Designing a minibinder for RuvC

The target is crossover junction endodeoxyribonuclease RuvC from Candidatus Azambacteria.

Target sequence: MIIMGIDPGDTLIGFGVLSKNSAGLSLVDHGCLKTGPGNAPEKLASLETQLEAVLARHKPDIVGIEELFFFKNAKTVIRVAQARGAIMALCVRKNIRVLEFTPLQIKQAVTGYGRAEKKQVQRMLERIFQLKKPLKQDDAADALAAAWCAAQSYAMLDALR

Starting binder: MKEAVLKAAKRIAEKTGLKVSVDFFELDGFPYAQINLKSPDDNFLSLYIFLDSPDFKVDDDGNLVPMSNGIVGKILRRLLQ

In silico complex, binder last:
Amino acid sequence: MIIMGIDPGDTLIGFGVLSKNSAGLSLVDHGCLKTGPGNAPEKLASLETQLEAVLARHKPDIVGIEELFFFKNAKTVIRVAQARGAIMALCVRKNIRVLEFTPLQIKQAVTGYGRAEKKQVQRMLERIFQLKKPLKQDDAADALAAAWCAAQSYAMLDALR
Amino acid sequence: MKEAVLKAAKRIAEKTGLKVSVDFFELDGFPYAQINLKSPDDNFLSLYIFLDSPDFKVDDDGNLVPMSNGIVGKILRRLLQ
Repeated sequence: MIIMGIDPGDTLIGFGVLSKNSAGLSLVDHGCLKTGPGNAPEKLASLETQLEAVLARHKPDIVGIEELFFFKNAKTVIRVAQARGAIMALCVRKNIRVLEFTPLQIKQAVTGYGRAEKKQVQRMLERIFQLKKPLKQDDAADALAAAWCAAQSYAMLDALR
Repeated sequence: MKEAVLKAAKRIAEKTGLKVSVDFFELDGFPYAQINLKSPDDNFLSLYIFLDSPDFKVDDDGNLVPMSNGIVGKILRRLLQ
């Protein structure tokens, strides 16, 4: 089973890919997709093309994504919402299940504490996956946290029925 | 808190038949528990809980009580049901 987390930022889309096996969850890949040049529609089309390639390469069964909150600035909120819409539509077209989570749900899934500091969440993920280098970009760390949360949420629905 | 986590793990194993183990570690000076759950079908799940997290409390009987609607709390509540 392949679980992907996606974190749509203003100029970057983070992704993290996990594989579920008999030893638990393994990190397969992580990274960021950068917007190309151009106006907002052209940037969105570029991101959609890049995301489609990542989805085709990894073929996730489940995508986890953070819910949008009211308190981001207006320009960031609009761009994030547009990216989220494109991501969700693409997943539906490819029959990929999408799960949405609040920031508190994601933080608690990683640490058992919904109000953990963002740095604590990142540090816990680095510990869990025994990463040799710190996660360099917040969007990749946030995407990996969302993937972890989706994997645990799916395990609750599937293994505990 | 450690005792409550160990008690919860024992009850989960007894109730569900899952193989359960618990390890305690620190992350940057903050103690946490790792609860490992393994089913006979080779499904493996690890839960991580900071021991000072207010999302969990210990009741008068020493039982671990989830205090929020987080995923870890929901999993534990379901397994201890």

All structures and binding outcomes here are computed predictions, not measurements.

Design 1. Binder Tyr32, on strand 2, packs against target Met124 and hydrogen-bonds to Arg127. With the starting binder as the reference, how does Tyr32→Phe affect predicted binding strength?

Result: Predicted strength decreases. Phe32 keeps Met124 and reaches Thr111, but its Arg127 bond disappears, as does that of binder Glu26. The missing hydroxyl probably helps hold the arginine in place.

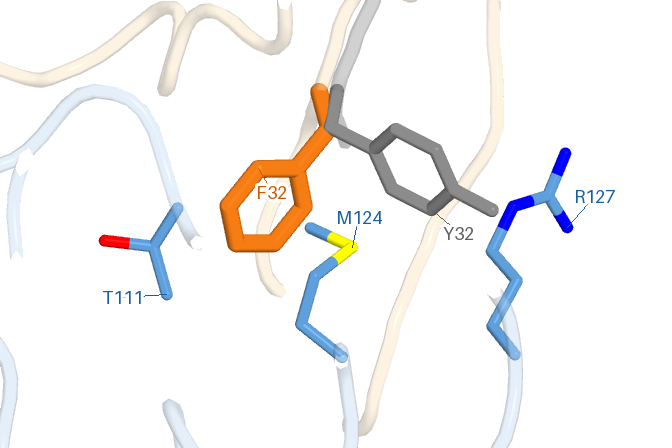
Tyr32→Phe beside target Thr111, Met124 and Arg127, with the old side chain gray, the new one orange and target residues blue. Here and below, any dashes link polar atoms that lie close in one sampled model; the text goes by what most predictions agree on, which may be fewer bonds.

Design 2. Binder Phe44, in a loop, rests on target Ala23 and Gly24. What happens to predicted affinity with Phe44→Pro?

Result: Predicted affinity rises, and this becomes the reference. Pro44 adds target Ser22, while binder Asn43 now meets Lys20 and Asn21 and hydrogen-bonds to the Ser22 backbone. Proline may stiffen the loop in a shape that fits.

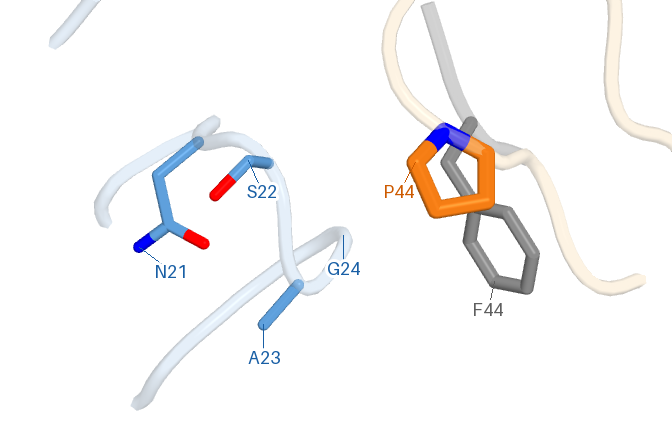
Phe44→Pro with target Asn21, Ser22, Ala23 and Gly24.

Design 3. Binder Leu27, on strand 1, lies against target Arg123, Met124 and Arg127. How does Leu27→Glu affect modelled recognition?

Result: Modelled recognition suffers badly, and no reliable complex is predicted. Despite their positive charges, the arginines probably join the methionine in offering a greasy surface, formed by their carbon stems.

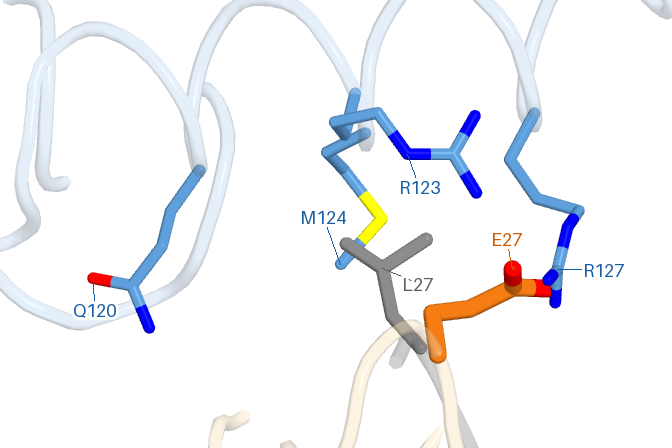
Leu27→Glu overlaid on the reference pose, with target Gln120, Arg123, Met124 and Arg127.

Design 4. Binder Phe56, on strand 4, packs against target Gly112. Does Phe56→His strengthen predicted binding?

Result: No, predicted binding weakens. His56 only grazes Gln108 and Gly112, and binder Glu26 and Tyr32 lose their bonds to target Arg127. The smaller, more polar ring may support the interface less well.

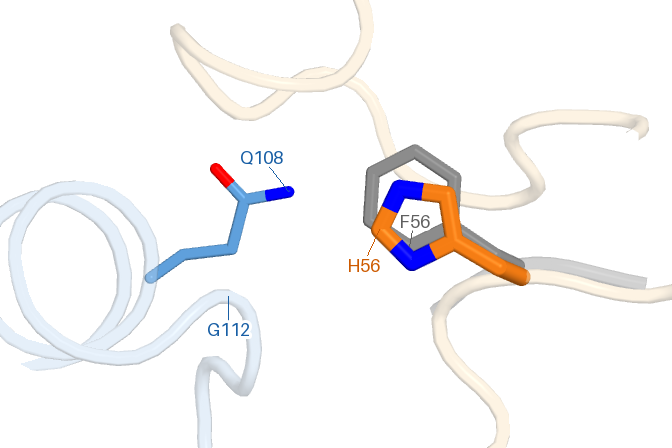
Phe56→His with target Gln108 and Gly112.

Design 5. Binder Leu27 sits against the target's Arg123, Met124 and Arg127. True or false: relative to the reference, Leu27→Gln favors predicted binding.

Result: False; predicted binding is far worse, with no dependable placement. Neutral glutamine fares like glutamate, suggesting that lost hydrophobic packing, more than charge, is the problem.

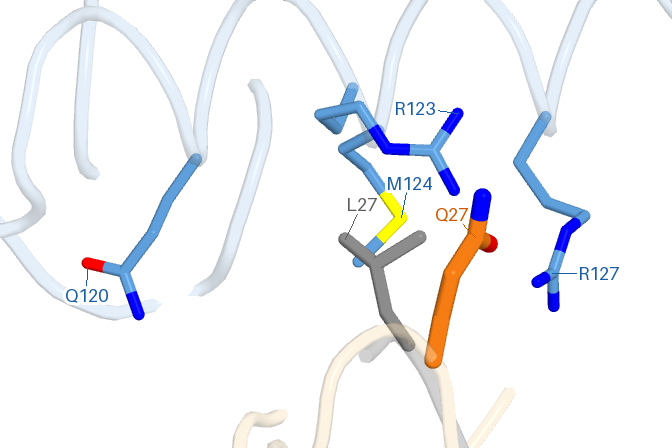
Leu27→Gln overlaid on the reference pose, with target Gln120, Arg123, Met124 and Arg127.

Design 6. Binder Leu45, on strand 3, brushes target Gln152 and Ala155. Is Leu45→Ala predicted to mature affinity?

Result: No, predicted affinity erodes. Ala45 makes no lasting target contact. Leucine's light touch may matter, or its bulk may support the strand.

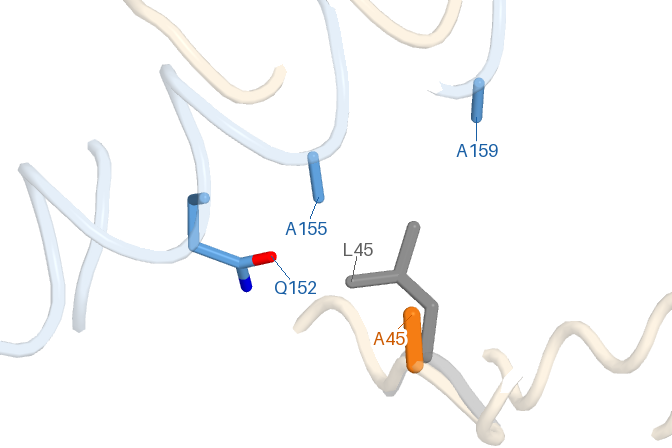
Leu45→Ala with target Gln152, Ala155 and Ala159.

Design 7. Binder Asp55, in a loop, packs on target Tyr113 and hydrogen-bonds to Gln108 and the Gly114 backbone. What is the impact of Asp55→Thr on predicted binding strength?

Result: Predicted strength drops sharply, leaving no trustworthy pose. Branched, neutral threonine probably cannot reproduce the carboxylate's hydrogen bonds.

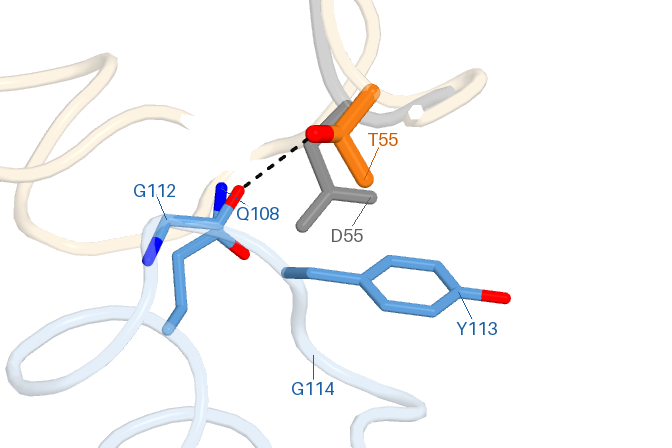
Asp55→Thr with target Gln108, Gly112, Tyr113 and Gly114.

Design 8. Binder Phe25, on strand 1, skims target Arg127. What happens to predicted affinity with Phe25→Leu?

Result: Predicted affinity holds about steady, and the reference stays. Leu25 has no consistent target contact, so the ring's glancing touch seems dispensable.

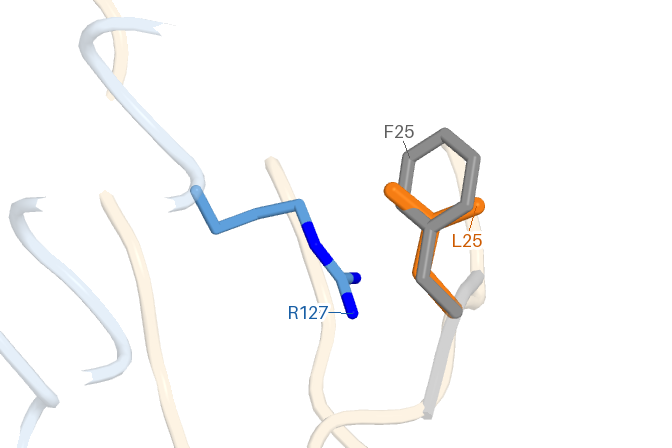
Phe25→Leu with target Arg127.

Design 9. Binder Gly73, in helix 2, lightly touches target Gln108. How does Gly73→Thr affect modelled recognition?

Result: Modelled recognition improves, and this design, retaining Pro44, becomes the reference. Thr73 packs against Gln108 and hydrogen-bonds to it through both backbone and side chain. That apparently outweighs binder Phe56 losing its contact with target Gly112.

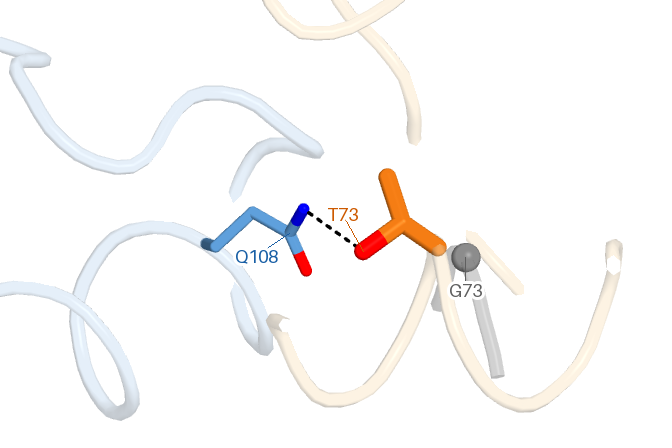
Gly73→Thr with target Gln108.

Design 10. Binder Tyr48, on strand 3, pairs its backbone with target Gly112 and packs against Met124, Ile128 and Trp148. Does Tyr48→Ser strengthen predicted binding?

Result: No, predicted binding weakens. Ser48 bonds to the Val110 backbone and touches Thr111, but gives up the tyrosine's contacts. Serine is probably too small to cover this hydrophobic patch.

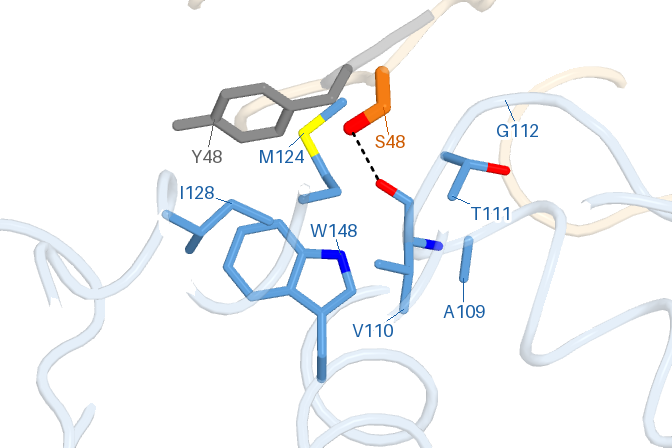
Tyr48→Ser with target Ala109, Val110, Thr111, Gly112, Met124, Ile128 and Trp148.

Design 11. Binder Lys74, in helix 2, leans on target Met156. True or false: relative to the reference, Lys74→Gln favors predicted binding.

Result: False; predicted binding is essentially unaffected, and lysine stays. Gln74 only grazes Met156, suggesting that neither the charge nor close packing here matters much.

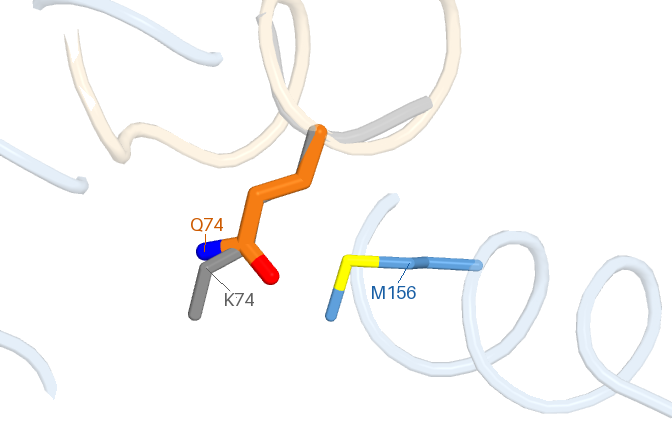
Lys74→Gln with target Met156.

Design 12. Binder Gln81, the last residue, makes no stable target contact. Is Gln81→Ser predicted to mature affinity?

Result: No, predicted affinity stays roughly flat, and the change is dropped. Serine also stays off the target, which likely explains the indifference.

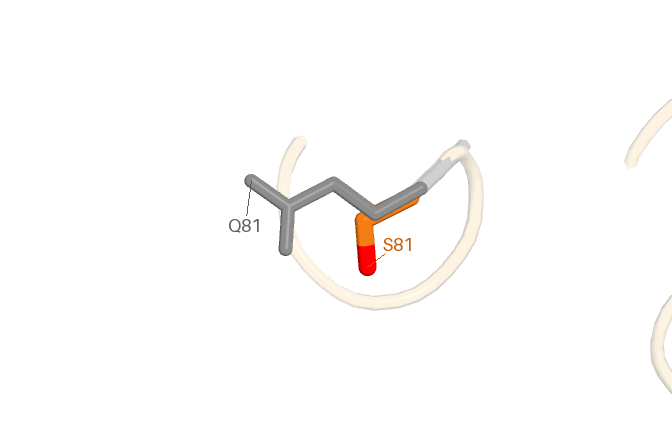
Gln81→Ser, with no target residue close enough to draw.

Design 13. Binder Ser53, in a loop, hydrogen-bonds to the backbone of target Gly112 and packs on Tyr113. What is the impact of Ser53→Asp on predicted binding strength?

Result: Predicted strength falls steeply, and no convincing complex forms in the model. Aspartate cannot donate a hydrogen bond as serine's hydroxyl can, and its charge may repel nearby binder Asp55.

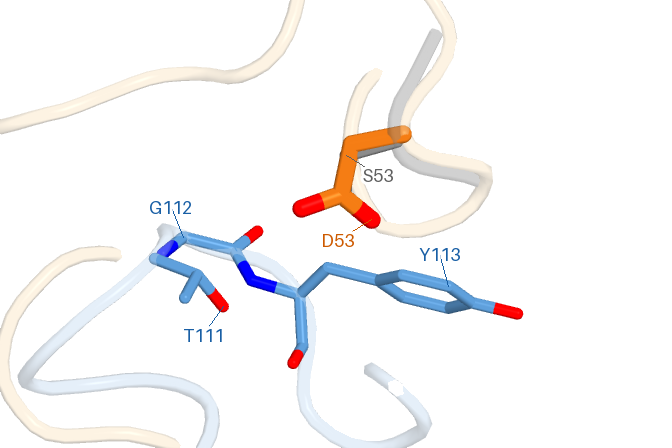
Ser53→Asp overlaid on the reference pose, with target Thr111, Gly112 and Tyr113.

Design 14. Binder Asp28, in a loop, forms a salt bridge with target Arg123. What happens to predicted affinity with Asp28→Asn?

Result: Predicted affinity falls greatly. Asn28 hardly reaches Arg123, and a new bond from binder Asn43 to the target's Asn21 backbone does not compensate. Since asparagine is similar in size, the lost charge is the likely cause.

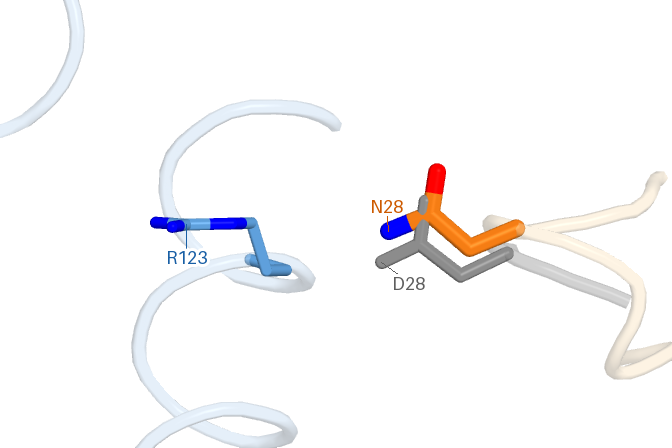
Asp28→Asn with target Arg123.

Design 15. Binder Arg11, in helix 1, has no persistent target contact. How does Arg11→Lys affect modelled recognition?

Result: Modelled recognition looks much the same, so the reference stands. Lysine keeps the charge and likewise stays clear of the target.

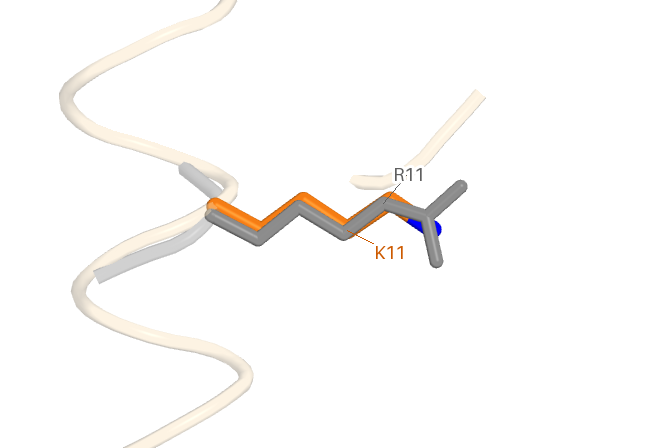
Arg11→Lys, with no target residue close enough to draw.

Design 16. Binder Tyr48 covers target Met124, Ile128 and Trp148 while pairing with the Gly112 backbone. Does Tyr48→Trp strengthen predicted binding?

Result: No, predicted binding gets much weaker. Trp48 keeps those contacts, but binder Glu26 and Tyr32 lose their Arg127 bonds and Phe50 stops packing on target Thr111. Serine brings the same losses, so tyrosine's size may keep its neighbors aligned. The contacts do not explain why tryptophan costs so much.

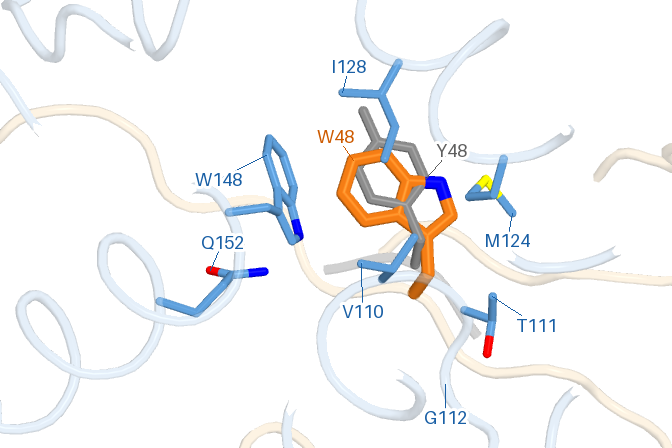
Tyr48→Trp with target Val110, Thr111, Gly112, Met124, Ile128, Trp148 and Gln152.

The best binder overall is design 9, carrying Phe44→Pro and Gly73→Thr. It has a confidently modelled interface and is predicted to bind far better than the starting binder.

Final binder: MKEAVLKAAKRIAEKTGLKVSVDFFELDGFPYAQINLKSPDDNPLSLYIFLDSPDFKVDDDGNLVPMSNGIVTKILRRLLQ

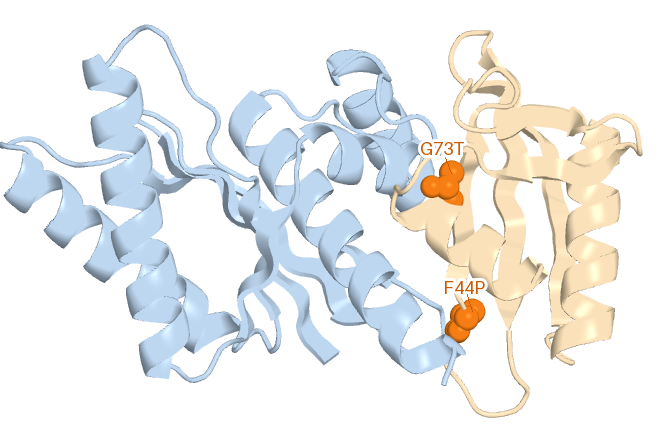
The final complex, with the target pale blue, the binder pale orange and the changed side chains as orange spheres.

The predictions favor a binder that covers the target's Met124 region with well-fitted side chains: hydrophobic Leu27, Tyr32 with its hydroxyl on Arg127, and Tyr48 reaching Ile128 and Trp148. Alongside, negatively charged Asp28 pairs with target Arg123.

At target Thr111 to Gly114, they favor backbone pairing through binder Tyr48 and Phe50, a small hydrogen-bond donor at 53 and a carboxylate at 55. Binder Thr73 supplies a hydroxyl for target Gln108, and rigid Pro44 suits the target loop around Ser22.

The predictions disfavor polar residues at binder position 27, a neutral residue at 28, phenylalanine at 32, a much smaller or larger side chain at 48, aspartate at 53 and threonine at 55. Leu45 and Phe56 are also best kept despite their sparse contacts, while positions 11, 25, 74 and 81 tolerate the changes tried.